Designing a nanobody against Staphylococcus aureus ribosomal protein uS17

This site on the small ribosomal subunit protein uS17 poses a mixed chemical problem. Its strands expose backbone groups that need hydrogen-bond partners, while valines and tyrosines lie among lysines and glutamates. A binder has to cover the nonpolar surface without leaving the polar groups unpaired.

Target sequence: MSERNDRKVYVGKVVSDKMDKTITVLVETYKTHKLYGKRVKYSKKYKTHDENNSAKLGDIVKIQETRPLSATKRFRLVEIVEESVII

Starting nanobody (VHH): EVQLVESGGRLVRTGGSLRLSCAASGRTISRYSIGWFRQAPGKEREVVAAINWSGGSTWHADFVKGRFTISRDNAKNTVYLQMNSLKPEDTAVYYCAAGYIIGDDFYVLYWGQGTQVTVSS

A model of the two together, with the target as the first chain:
Amino acid sequence: MSERNDRKVYVGKVVSDKMDKTITVLVETYKTHKLYGKRVKYSKKYKTHDENNSAKLGDIVKIQETRPLSATKRFRLVEIVEESVII
Amino acid sequence: EVQLVESGGRLVRTGGSLRLSCAASGRTISRYSIGWFRQAPGKEREVVAAINWSGGSTWHADFVKGRFTISRDNAKNTVYLQMNSLKPEDTAVYYCAAGYIIGDDFYVLYWGQGTQVTVSS
């Protein structure tokens, strides 16, 4: 067994759900701990595979790095943490 | 959706004190970590202080340590930033943000509109 713990997991907001089985997730993070070095703000949109079209615009989701699924899609939906609609 | 509205920013003299409030609506903030950020003209937005969802763990940036204190009142759905010993370098727009802290990363999900703090000499 050589399970690697190198797959990145991020939390972000769905900013597009217009494509079949694909969502765009905005991940915006800031480091809360600093020790000499570079600025620590990071913001990036990730094309994310959503096999069941389960996530919707505005949802808060957990996504995980995968093998490349296409030129731009390297993440998959793991979990919908919060739904955008309260009804 | 969580809406965050900051208040309390104003002009104060060097050495003065100010308390900022961040009122939330839409959902309770009891499940979120909350942070105060600031952005001075021509600079990137930076983390000033953060508090976890339970209120048991706080973090303050070195440049405000000992001067600023973050706190939260989940019953009032409100977060505060007490700012003491203010310096001209503290002049900025202050933003409240809600999200999750995982390890050393603050994942920001919701931003407020900001409140201006100006510290005069």

All structures and outcomes here come from computation, not experiment. Residues are numbered sequentially along each chain, not by an antibody scheme, and belong to the binder unless marked as the target's.

At the start, CDR3 residues D104, F106 and V108 pair backbone to backbone with target T32, Y30 and E28. Framework residues F37, V47 and W111 gather around target Y30, and CDR1 reaches target E82. Each candidate is built on the best design so far, and its substitutions carry forward only if it improves on that design.

1. With D105E in place, the target is predicted to be engaged probably less well than by the starting design. The longer CDR3 side chain keeps the salt bridge to target K31 and adds contact with target T29, while V47 leaves target Y30. These shifts do not clearly explain the result.

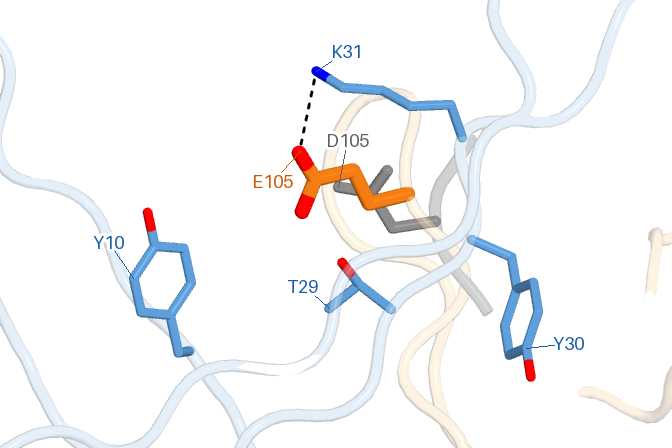
D105E beside target T29 and K31, with the old side chain gray, the new one orange and target residues blue. Here and below, any dashes link polar atoms that lie close in one sampled model; the discussion ignores those that don't recur across predictions.

2. With R31N+Y107N, computed binding comes out weaker than for the starting design. R31 in CDR1 only grazes the target, whereas Y107 in CDR3 lies against target Y10, V11, V27 and T29. Losing that ring may matter, but the candidate cannot be placed reliably, so its contacts are unknown.

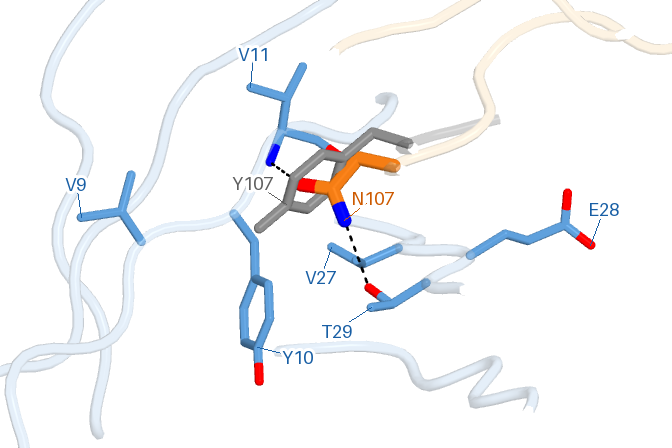
Y107N near target Y10, V11, V27 and T29.

3. Swapping in I101R+D105E is expected to make the nanobody a stronger binder, and both substitutions carry forward. E105 behaves as in candidate 1, so the difference points to I101R, although neither residue at this CDR3 position holds a steady contact. The effect may be indirect: T28 and R31 gain hydrogen bonds to target E82 and the target V81 backbone, while R27 and Y110 release target E82.

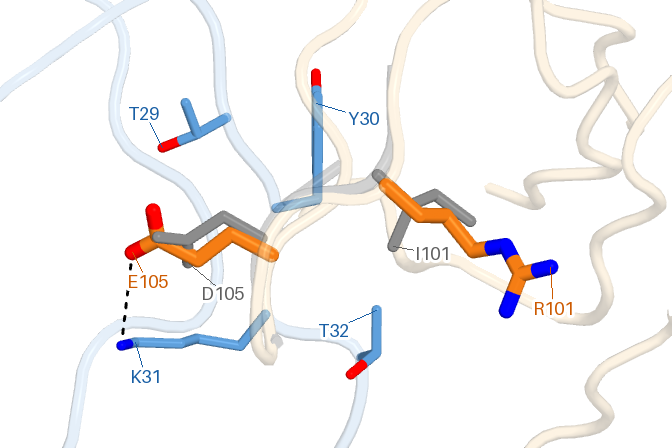
I101R+D105E, shown with target T29, Y30 and K31.

4. R27L+Y107I+L109I is likely a large setback. R27 in CDR1 merely brushes target V85, but Y107 covers the patch around target V11, and L109 in CDR3 rests on target G12 and I60. No dependable pose emerges. Isoleucine branches close to the backbone and may fit poorly, though no substitution is isolated.

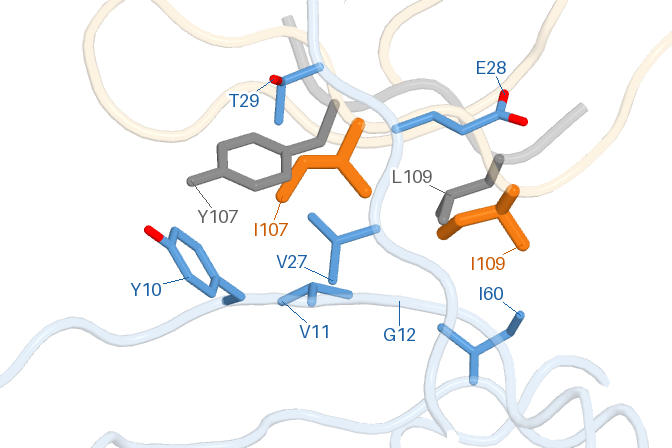
Y107I+L109I near target Y10, V11, G12 and I60.

5. With T28S+R31T+Y107Q in place, predicted binding is weaker than for the best design so far. S28 and T31 give up the CDR1 hydrogen bonds to target E82 and V81. Q107 still touches target Y10 and T29 and bonds to the target V11 backbone, but loses the packing against both target valines. Either loss could contribute.

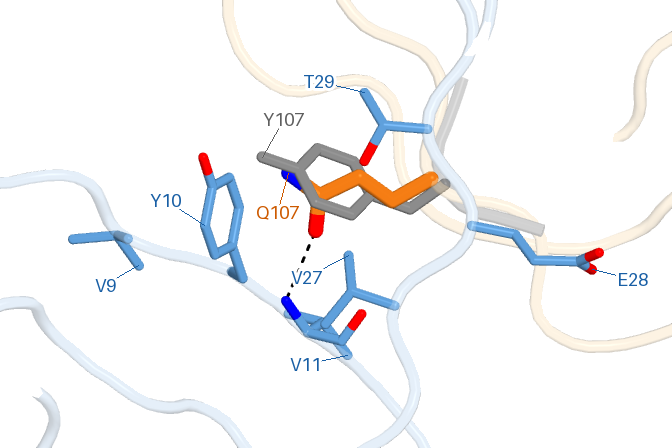
Y107Q near target Y10, V11 and T29.

6. With Y100V+D104N+F106L in place, the modelled target is engaged about as well as by the best design so far. V100 still meets target V11, and N104 trades a salt bridge with target K31 for a hydrogen bond to target H33. N104 and L106 preserve the backbone pairing, which may explain why CDR3 tolerates the set.

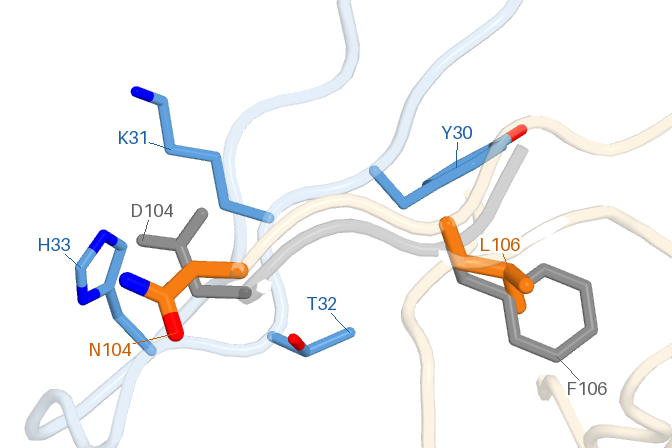
D104N+F106L along target Y30, K31, T32 and H33.

7. With R31N+E105L, computed binding comes out probably weaker than for the best design so far. N31 drops the hydrogen bond to the target V81 backbone, and L105 touches target K31 but cannot pair with its charge. The pose also shifts, so the missing salt bridge is only one possible cause.

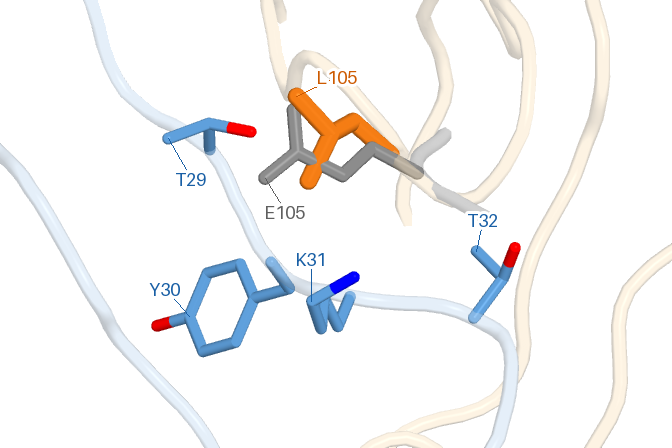
E105L beside target T29 and K31.

8. Swapping in R27F+L109S is predicted to leave a far weaker binder, with no trustworthy pose. R27 has little contact to lose, whereas L109 covers target G12 and I60 and bonds through its backbone to target K13. Small, polar serine plausibly leaves that surface bare, though R27F may share responsibility.

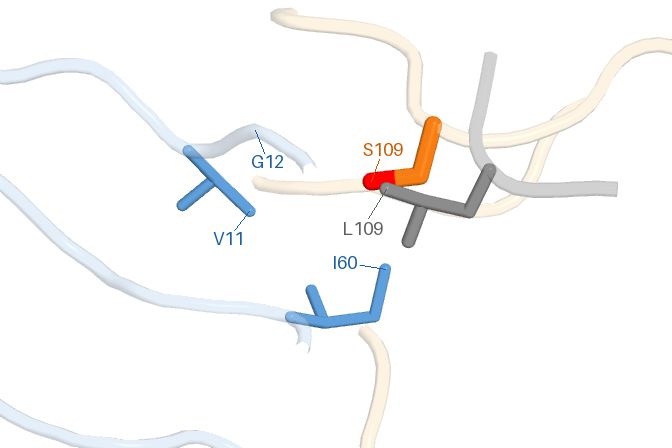
L109S near target V11, G12 and I60.

9. Y107N alone is likely a setback. Asparagine keeps contact with target Y10 and hydrogen-bonds to target T29 and the target V11 backbone, but covers less surface than tyrosine. T28 also lets go of target E82, and D104 loses its salt bridge to target K31. In this setting the new bonds apparently do not compensate.

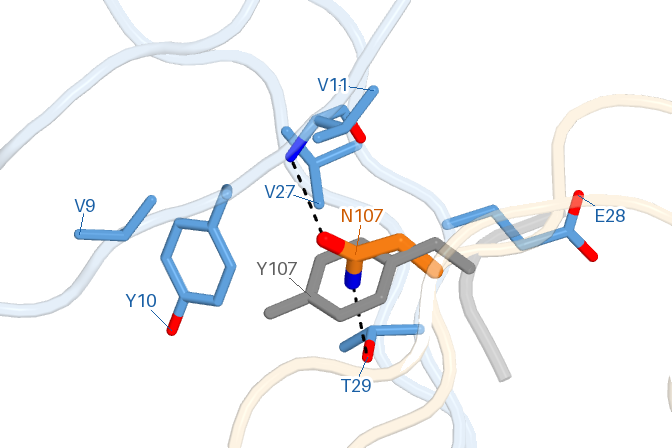
Y107N beside target Y10, V11 and T29.

10. With R31N+G55S+Y107N in place, predicted binding is stronger than for the best design so far, and all three carry forward. N107 makes the same hydrogen bonds as in candidate 9. N31 keeps arginine's bond to the target V81 backbone and also packs against that residue, while framework E44 reaches target V40. Position 55 in CDR2 has no lasting contact before or after. Since Y107N alone loses ground, the gain depends on one or both of its companions.

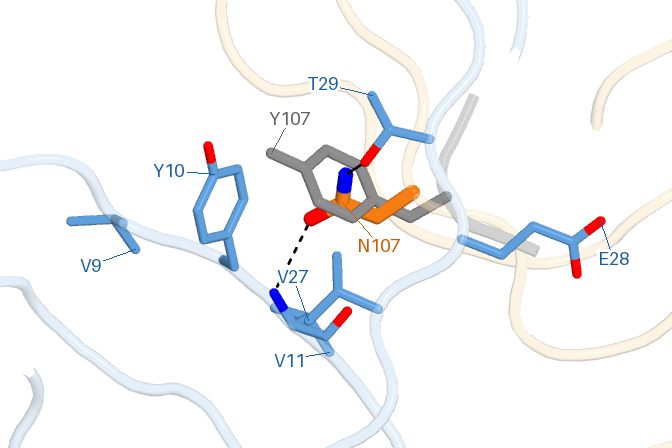
Y107N with target V11, V27 and T29.

11. With F106Q in place, the target is predicted to be engaged far worse than by the best design so far. F106 pairs with the target Y30 backbone, a bond glutamine could also make, yet no reliable pose results. Given the tolerance of leucine in candidate 6, a hydrophobic side chain here may help hold CDR3 in shape.

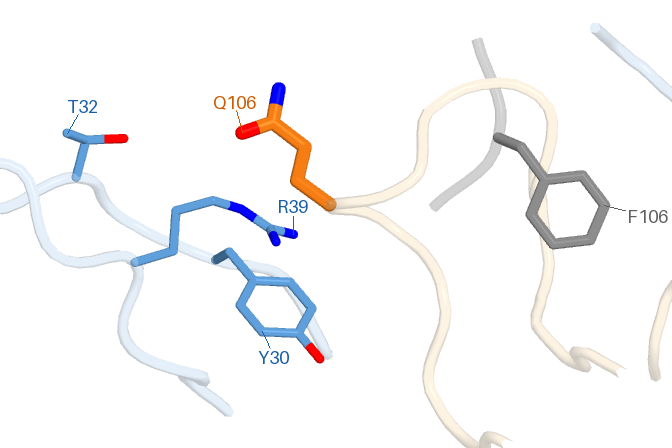
F106Q near target Y30, T32 and R39, with the old binder laid onto the new pose.

12. With G99A, computed binding comes out slightly stronger, and the substitution is kept. Neither residue contacts the target steadily, but alanine may stiffen the base of CDR3. Elsewhere, F106 settles against target T32, R45 meets target Y30, and R27 bonds to the target E83 backbone.

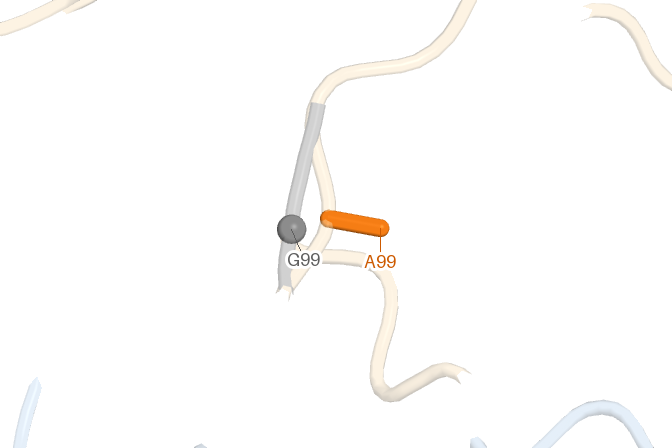
G99A, with no target residue close enough to be drawn.

13. Swapping in T28A+E105L+N107V is expected to leave a far weaker binder. A28 loses the hydrogen bond to target E82, and L105 loses both the salt bridge to target K31 and a bond to target Y42. V107 only skims the surface where asparagine bonds to target V11 and T29. Removing so many polar partners together probably explains the drop.

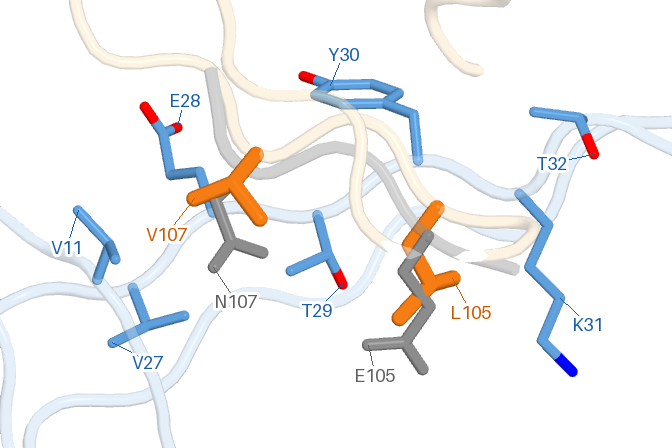
E105L+N107V near target V11, T29 and K31.

14. N31L is likely a wash. Leucine stays against target V81 but cannot make asparagine's hydrogen bond to its backbone, while Y100 moves from target V81 to target K62. That bond seems dispensable here, or is offset by the new contacts.

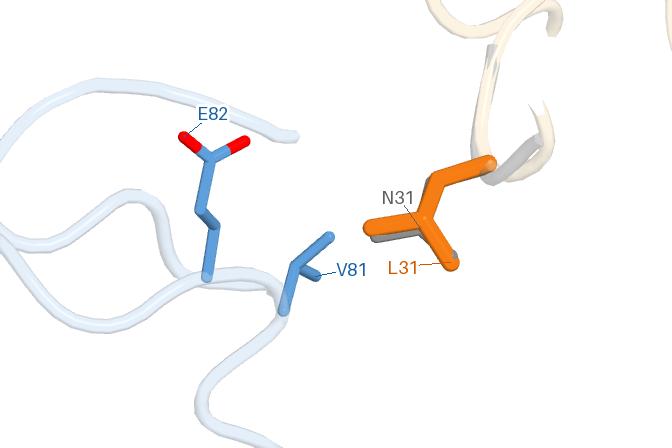
N31L beside target V81 and E82.

15. With S57E+I102V+N107T in place, predicted binding is weaker than for the best design so far. Position 57 in CDR2 has no stable contact either way. In CDR3, V102 loses isoleucine's hold on target V9 and Y10, and T107 touches only target T29, without asparagine's hydrogen bonds. Thinner coverage of the target V9–V11 strand is a plausible cause.

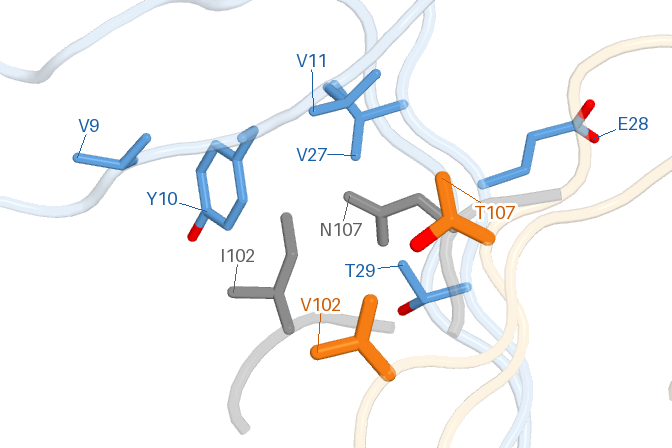
I102V+N107T near target V9, Y10, V11 and T29.

16. With Y100L+G103N in place, the modelled target is engaged worse than by the best design so far. L100 keeps target V11 but loses target V81. Position 103 makes no steady contact, though replacing glycine may reshape CDR3, as I102 slides from target V9 to V11. The two effects cannot be separated.

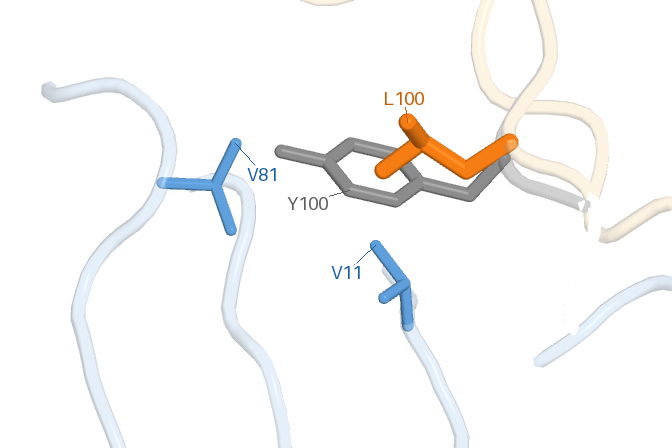
Y100L near target V11 and V81.

17. With N107H, computed binding comes out about equal to that of the best design so far. Histidine keeps the packing against target Y10 and V11 and the bond to the target V11 backbone. It touches target T29 instead of hydrogen-bonding to it, apparently an even exchange.

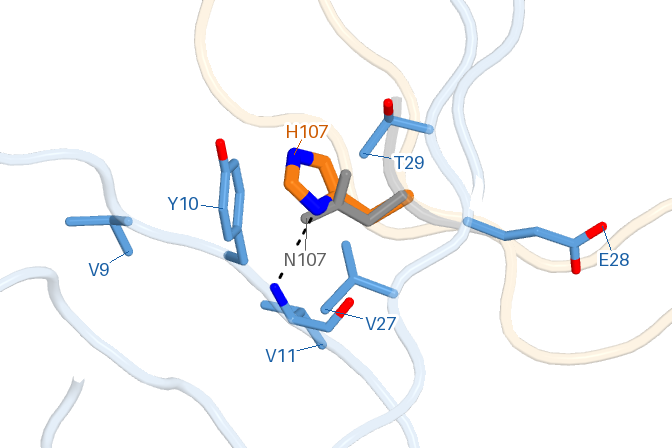
N107H beside target Y10, V11 and T29.

18. Swapping in S57E+E105D+N107L is predicted to leave an about equally good binder. E57 again finds no partner, and D105 keeps only the salt bridge to target K31. L107 lies against target V11 and T29 without hydrogen bonds, suggesting that nonpolar contact can stand in for them.

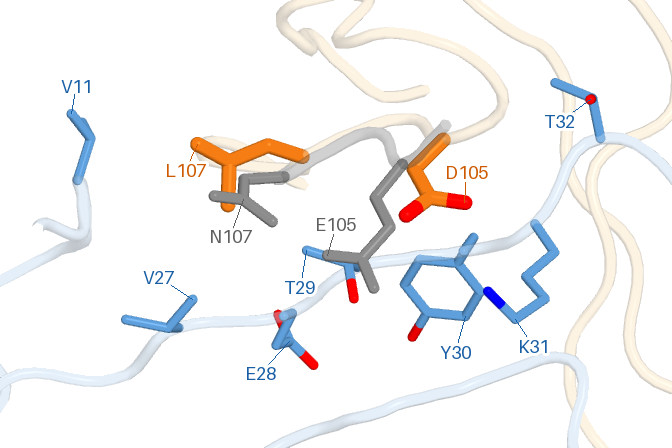
E105D+N107L near target V11, T29 and K31.

19. I102V+N107T is likely a setback. As in candidate 15, V102 leaves target V9 and Y10, and T107 gives up asparagine's hydrogen bonds and touches only target T29. The loss therefore does not require S57E, but the shares of these two substitutions remain unresolved.

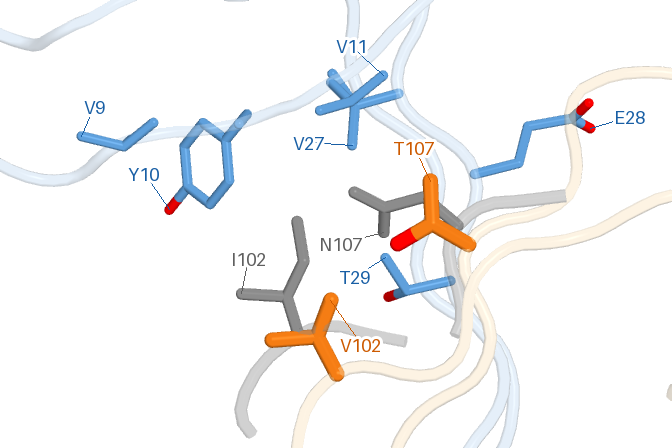
I102V+N107T with target V9, Y10 and T29.

The best design overall is candidate 12, which carries R31N+G55S+G99A+I101R+D105E+Y107N and is predicted to bind far better than the start.

Final sequence: EVQLVESGGRLVRTGGSLRLSCAASGRTISNYSIGWFRQAPGKEREVVAAINWSSGSTWHADFVKGRFTISRDNAKNTVYLQMNSLKPEDTAVYYCAAAYRIGDEFNVLYWGQGTQVTVSS

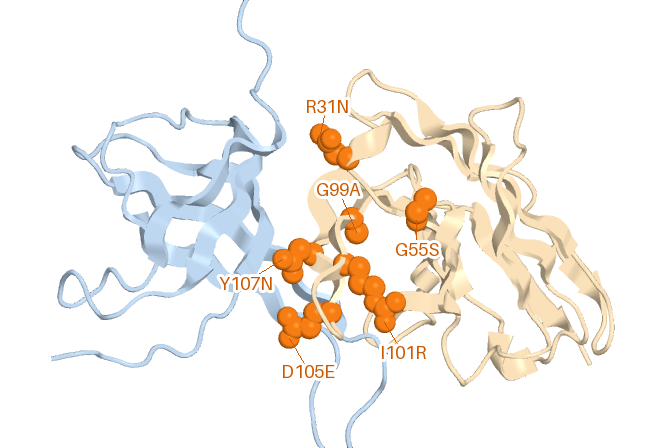
The final complex, with the target pale blue, the binder pale orange and side chains that differ from the start as orange spheres.

The predictions favor a CDR3 whose backbone at 104, 106 and 108 pairs with target T32, Y30 and E28, while framework F37, R45 and W111 surround target Y30. Hydrophobic side chains support this arrangement: phenylalanine or leucine at 106, leucine at 109 against target G12 and I60, and Y100 and I102 over target V9–V11. Position 105 is best kept acidic, facing target K31.

At 107, asparagine and histidine both suit the final design, and leucine is tolerated in one combination, but replacing the original tyrosine pays off only alongside other substitutions. In CDR1, the predictions favor T28 bonding to target E82, with asparagine or leucine at 31 against target V81. R101 and, slightly, A99 appear to help without steady contacts of their own.

The clearest thing to avoid is glutamine at 106. On the less certain evidence of combined substitutions, the predictions also disfavor serine or isoleucine at 109, leucine at 105, valine at 102, and the β-branched isoleucine, valine and threonine at 107.